# Tuning a nanobody against a cyclic nucleotide-binding domain protein

The target is a cyclic nucleotide-binding domain-containing protein from Xanthomonadaceae, possibly a single domain of it. The binding site spans helices, a short loop and a neighbouring strand.

Target sequence: MGTGIVERLAADDGRRLIAALAEFRLLAGLDAAAAQLAQAGELLDVGTGQAFITQGAPETDVFFIVSGSVDVLVNGKVVNTRRAGDHVGEMAAIEPAQLRAATVTAREPTVVLKVPEIDFSRLRIHTPSSGGGWPRPFRAV

Starting nanobody: DVQLQASGGGSVQAGGSLRLSCVASQNISSFIVMGWYRQVPGSQRERVALIFSGRTFYAGSVEGRFTISRDNAKNSIYLQMNNLKPEDSAVYYCRAFRTRAYWGQGTQVTVSS

Numbering is sequential along each chain and follows no antibody scheme. All structures and binding outcomes here are inferred by computation, not observed in experiments.

At the start, the binder's CDR2 loop meets the target helix bearing Val6, Glu7 and Ala10 and the strand bearing Leu43 and Asp45. CDR1 reaches target Ile18 and Gln39, and both CDR1 and CDR3 touch target Asp13 in the loop. Each round makes one or more swaps in the baseline, the best binder so far.

## Round 1: R55G

Could R55G give the binder a tighter hold on the target?

Result: No, the predicted hold is far looser. Binder Arg55 in CDR2 rests against target Val6 and Leu43 and forms a salt bridge with Asp45. Glycine has no side chain for either job, which may explain why no reliable binding position emerges. The baseline stays.

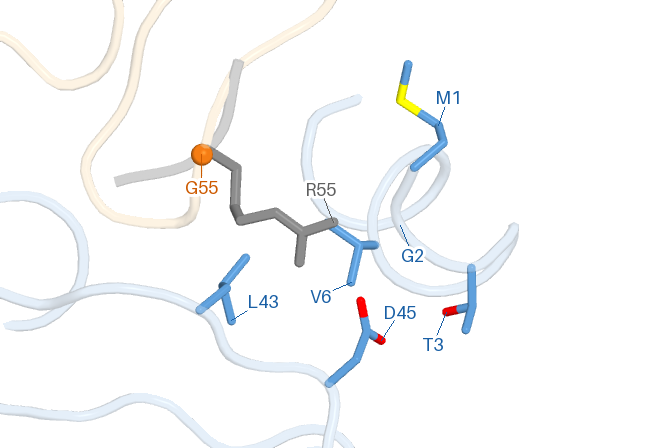
R55G laid onto the earlier pose near target Val6, Leu43 and Asp45, with the old side chain gray, the new residue orange and target residues blue. In every panel, a dashed line is a polar contact in that particular model; the description keeps to bonds found in a majority of the models.

## Round 2: T56F and F97K

Would T56F with F97K tighten or loosen the grip?

Result: Loosen it greatly, by prediction. Binder Thr56 in CDR2 has no lasting target contact, while Phe97 in CDR3 lies against target Asp13. Lysine could in principle pair with that aspartate, yet the variant cannot be placed with confidence. The contacts do not reveal which swap is responsible, and both are dropped.

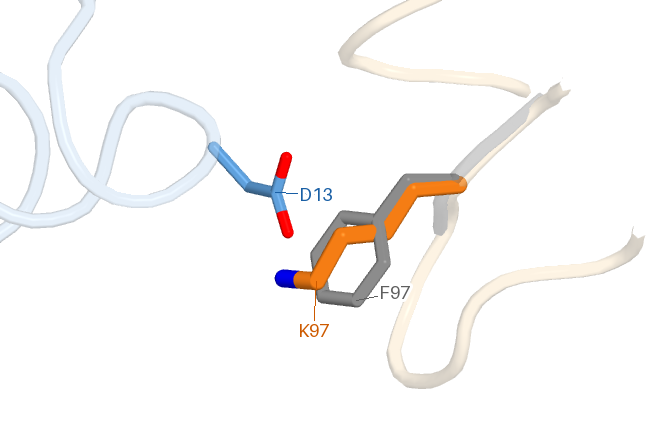
F97K beside target Asp13.

## Round 3: S53Y and R55V

Which word fits binding after S53Y and R55V: stronger or weaker?

Result: Weaker, by a large computed margin. Binder Ser53 hydrogen-bonds to the backbone of target Ala38 and pairs backbone to backbone with Leu43. Tyrosine may crowd this close approach, and valine cannot replace Arg55's salt bridge. No convincing complex forms, and the baseline stands.

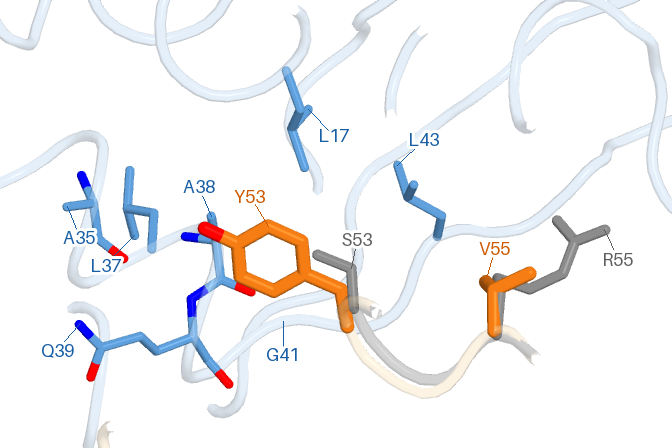
S53Y and R55V laid onto the earlier pose, with target Leu17, Ala38 and Leu43.

## Round 4: F52L and R95S

Is the variant with F52L and R95S a stronger binder than the baseline?

Result: No, it is predicted to be much weaker. Binder Phe52 in CDR2 covers a nonpolar patch of target Leu9, Ala10, Gly14, Leu17 and Leu43, and Arg95 in CDR3 forms a salt bridge with target Asp13. Shrinking both leaves the binding position uncertain, though neither swap can be blamed alone. The pair is discarded.

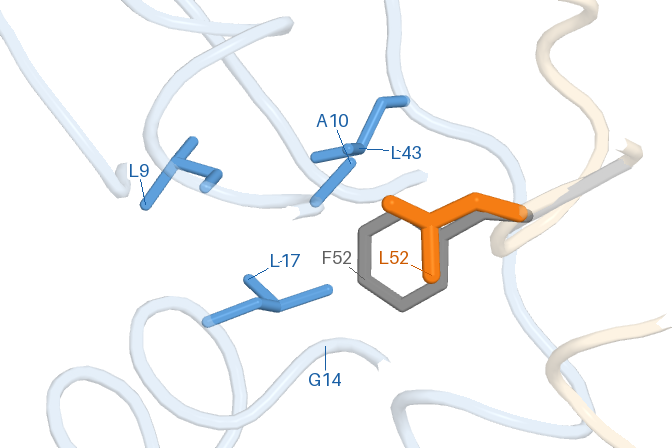
F52L laid onto the earlier pose among target Leu9, Ala10, Gly14, Leu17 and Leu43.

## Round 5: S30G and F97W

How does the binder with S30G and F97W compare with the baseline?

Result: It is expected to underperform badly. Binder Ser30 in CDR1 only grazes target Gln39, and Phe97 leans on target Asp13. Glycine may make CDR1 too flexible, or tryptophan may be too bulky. The variant has no dependable placement and is set aside.

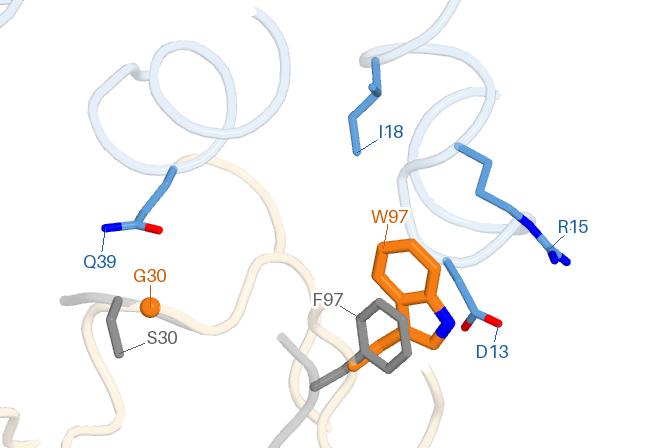
F97W and S30G with target Asp13, Arg15, Ile18 and Gln39.

## Round 6: S53A

Could S53A give the binder a tighter hold?

Result: Yes, the modelled hold is tighter. Binder Ala53 gives up serine's hydrogen bond to target Ala38 but keeps the backbone bond and packing with Leu43. A methyl group plausibly suits this rather nonpolar spot better than a hydroxyl, which must shed water to enter. S53A joins the baseline.

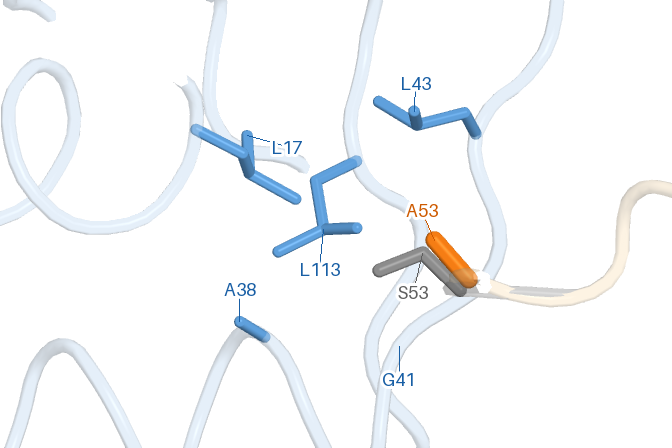
S53A among target Leu17, Ala38, Leu43 and Leu113.

## Round 7: F52M and A53G

Would F52M with A53G tighten or loosen the grip?

Result: Loosen it sharply, the prediction says. Binder Phe52 now sits against target Leu9, Ala10, Gly14 and Leu17, and Ala53 against target Leu43. Both replacements add flexibility and may weaken this packing, consistent with the lack of a well-defined complex. Neither is kept.

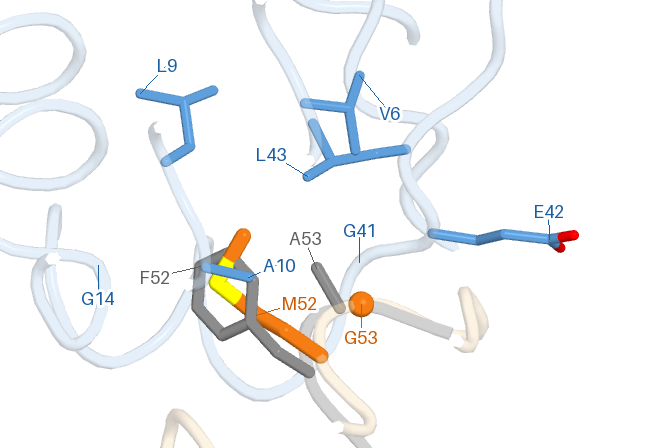
F52M and A53G near target Leu9, Ala10, Gly14 and Leu43.

## Round 8: S30T and V33S

Stronger or weaker: which describes binding with S30T and V33S?

Result: Much stronger, as computed. In CDR1, binder Thr30 brushes target Gln39 as serine does. Ser33 replaces valine's packing against target Asp13 with a hydrogen bond to its backbone. Elsewhere, binder Phe97 gains contact with target Arg15, while Phe52 loses target Leu9. The new hydrogen bond is a plausible cause, but the swaps are not tested separately. Both enter the baseline.

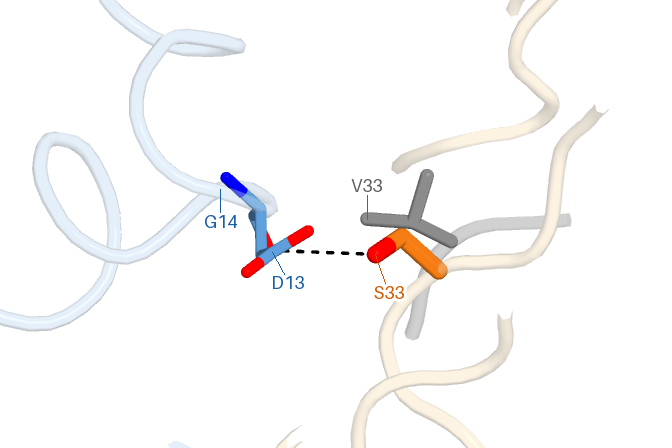
V33S beside target Asp13 and Gly14.

## Round 9: A53S and F57D

Do A53S and F57D make a stronger binder than the baseline?

Result: No, predicted binding is far weaker. A53S undoes an earlier gain beside target Leu43. F57D removes a CDR2 ring lying across target Val6, Glu7 and Ala10, and brings a negative charge that the glutamate may repel. No trustworthy placement is found, so the baseline holds.

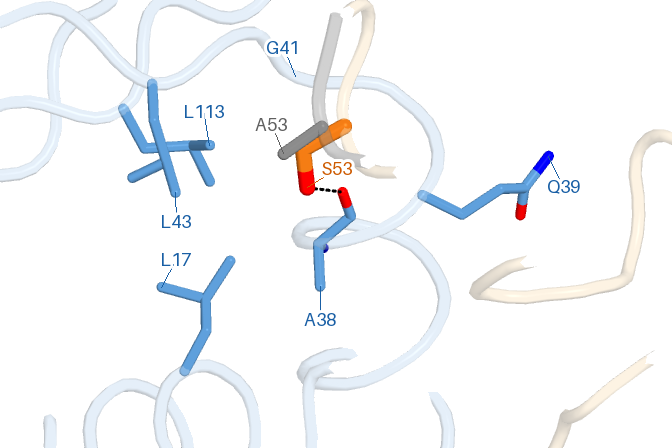
A53S near target Leu17, Ala38 and Leu43.

## Round 10: I32V and F52L

How does the binder with I32V and F52L measure up to the baseline?

Result: It is expected to outperform it. Binder Val32 still touches target Ile18, and Leu52 still covers target Ala10, Gly14 and Leu17. Target Asp13 gains a hydrogen bond from binder framework residue Tyr37 and packing from binder Leu50 and Arg95. The smaller side chains may let the surfaces settle closer. Both swaps are carried forward. Unlike in round 4, F52L here comes with Arg95 intact and an altered baseline.

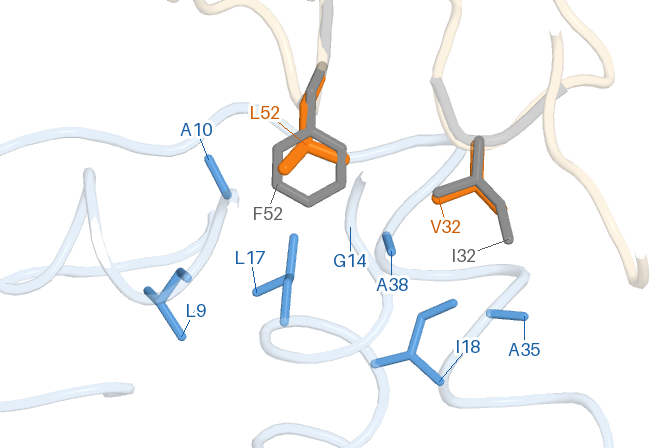
F52L and I32V with target Ala10, Gly14, Leu17 and Ile18.

## Round 11: R55Y and F57D

Could R55Y with F57D produce a tighter hold?

Result: No, the computed hold is much looser. Binder Arg55 by now hydrogen-bonds to the backbone of target Leu43, besides touching that residue and pairing with Asp45. Tyrosine lacks its charge, and aspartate lacks the ring that binder Phe57 lays on the target helix. Either loss could explain the unresolved binding position. The baseline is unchanged.

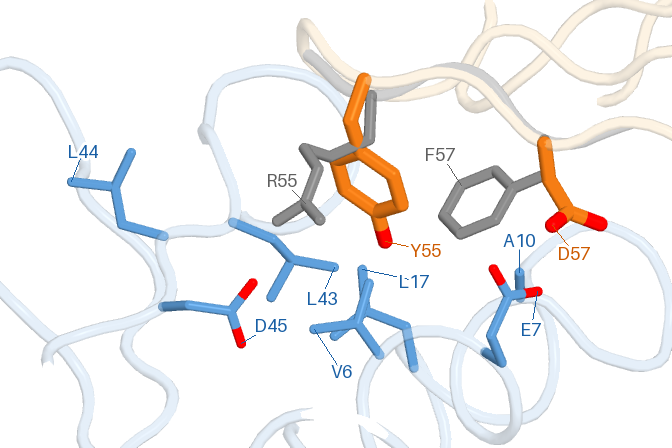
R55Y and F57D laid onto the earlier pose near target Val6, Glu7, Leu43 and Asp45.

## Round 12: S29D and R55I

Would S29D with R55I tighten or loosen the grip?

Result: Loosen it greatly, as modelled. Binder Ser29 in CDR1 hydrogen-bonds through its backbone to target Gln39, which Asp29 only skims. Binder Ile55 still touches target Leu43 but loses the hydrogen bond there and the salt bridge to Asp45. The binder shifts, and its Leu52 leaves target Leu17. Packing alone seems a poor substitute for these polar links, and both swaps are dropped.

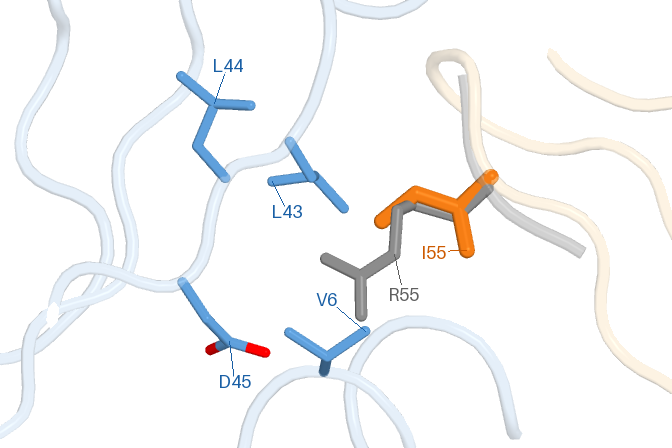
R55I beside target Val6, Leu43 and Asp45.

## Round 13: R95S

Which word fits the R95S variant's binding: stronger or weaker?

Result: Neither; it is predicted to be about equal. Binder Arg95 touches target Asp13 and forms a salt bridge with it, but also sits near the positive target Arg15. Ser95 makes no persistent contact, so lost attraction and relieved repulsion may cancel. The baseline keeps Arg95.

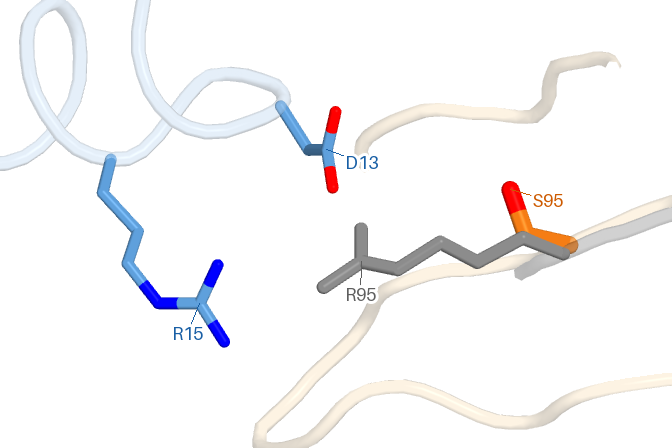
R95S with target Asp13 and Arg15.

## Round 14: F57G

Is the F57G variant a stronger binder than the baseline?

Result: No, it is computed to be far weaker. Glycine removes the binder ring covering target Val6, Glu7 and Ala10, and no clear binding position remains. Because this swap comes alone, it suggests that Phe57's packing on the helix is an important support. The baseline stays.

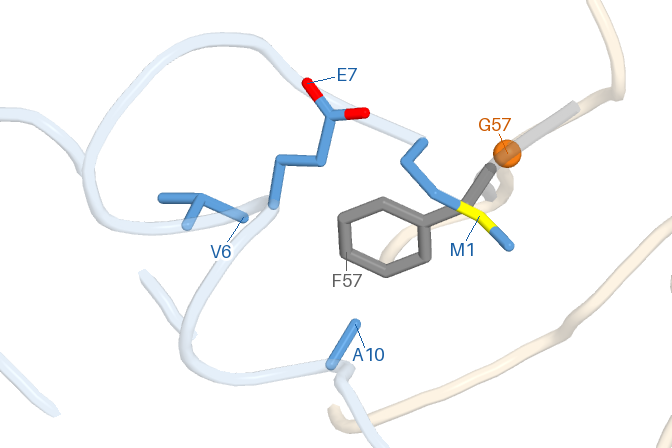
F57G near target Val6, Glu7 and Ala10.

## Round 15: A53M

How does the A53M variant fare against the baseline?

Result: It is predicted to fall far short. Binder Ala53 sits close enough to target Leu43 for their backbones to bond. Methionine is also nonpolar but probably too long for the space, and the variant cannot be reliably positioned. Alanine stays.

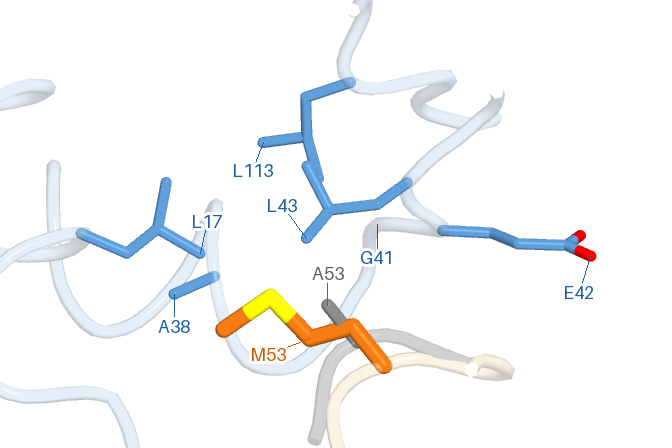
A53M among target Leu17, Ala38, Leu43 and Leu113.

## Round 16: S33K

Could S33K give the binder a tighter hold?

Result: No, a far looser hold is expected. Binder Ser33 hydrogen-bonds to the backbone of target Asp13. Lysine offers a complementary charge, but likely cannot fit where the short hydroxyl does. No credible complex emerges, and serine remains.

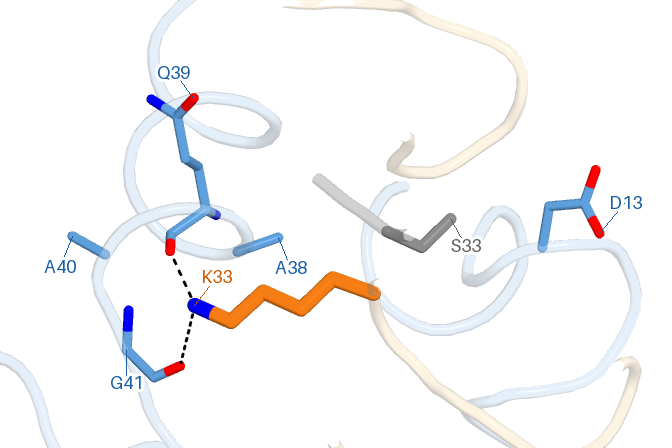
S33K with target Asp13, Ala38 and Gln39.

## Round 17: V32I and A53S

Would V32I with A53S tighten or loosen the grip?

Result: Loosen it, by prediction. Binder Ile32 keeps target Ile18 and adds Ala35, and binder Ser53 regains its hydrogen bond to target Ala38. However, binder Arg55 loses its bond to the backbone of target Leu43. The added contacts may come at the cost of a poorer fit along the strand. Neither swap is kept.

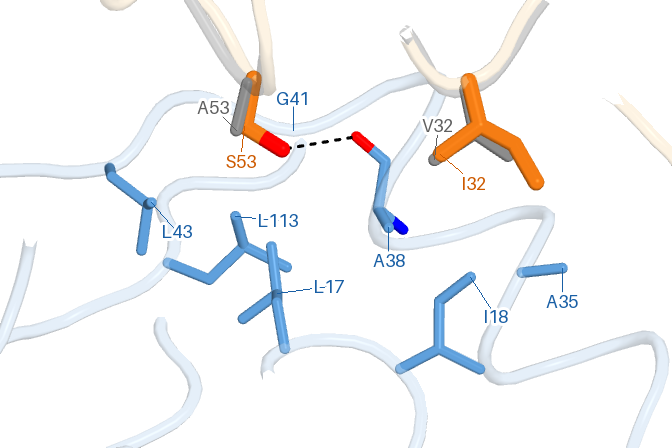
A53S and V32I with target Ile18, Ala35, Ala38 and Leu43.

## The final design: S30T, I32V, V33S, F52L and S53A

The best design is the baseline set in round 10. It has a confidently modelled interface and is predicted to bind far better than the starting nanobody.

Final sequence: DVQLQASGGGSVQAGGSLRLSCVASQNISTFVSMGWYRQVPGSQRERVALILAGRTFYAGSVEGRFTISRDNAKNSIYLQMNNLKPEDSAVYYCRAFRTRAYWGQGTQVTVSS

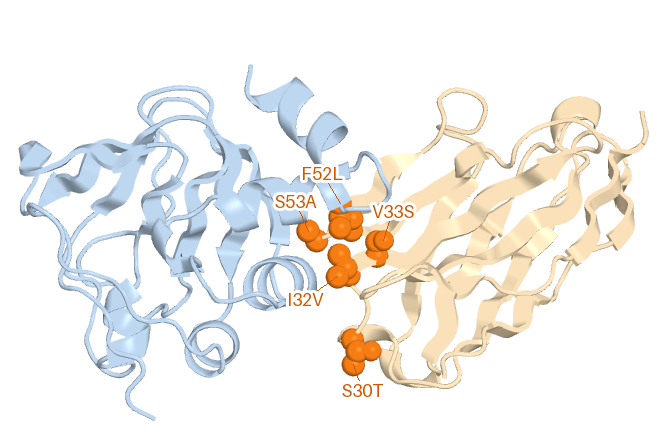
The whole final complex, with the target pale blue, the binder pale orange and side chains that differ from the start as orange spheres.

## What this target wants from a binder

The predictions favor a CDR2 that holds both helix and strand. Binder Phe57 supplies a broad nonpolar face for target Val6, Glu7 and Ala10, while binder Arg55 supplies reach and positive charge for target Leu43 and Asp45. At binder position 53, alanine does best among the residues tried, preserving backbone pairing with target Leu43. Modest nonpolar side chains, binder Val32 and Leu52, are favored as a pair against target Ile18 and the patch around Leu17.

Around target Asp13, the predictions favor polar partners: a small hydrogen-bonding serine at binder position 33, supported by framework Tyr37 and Arg47. In the final model, that arginine forms a salt bridge with target Asp13 and bonds to the backbone of Ala10. Binder Phe97 rests against target Arg15 and Ile18, whereas binder Arg95 appears dispensable in this setting.

The predictions argue against stripping the side chain from binder position 55 or 57, and against long side chains at 33 or 53. They also caution against choosing a swap for an extra hydrogen bond or an opposite charge alone, since fit appears to matter more in these close quarters.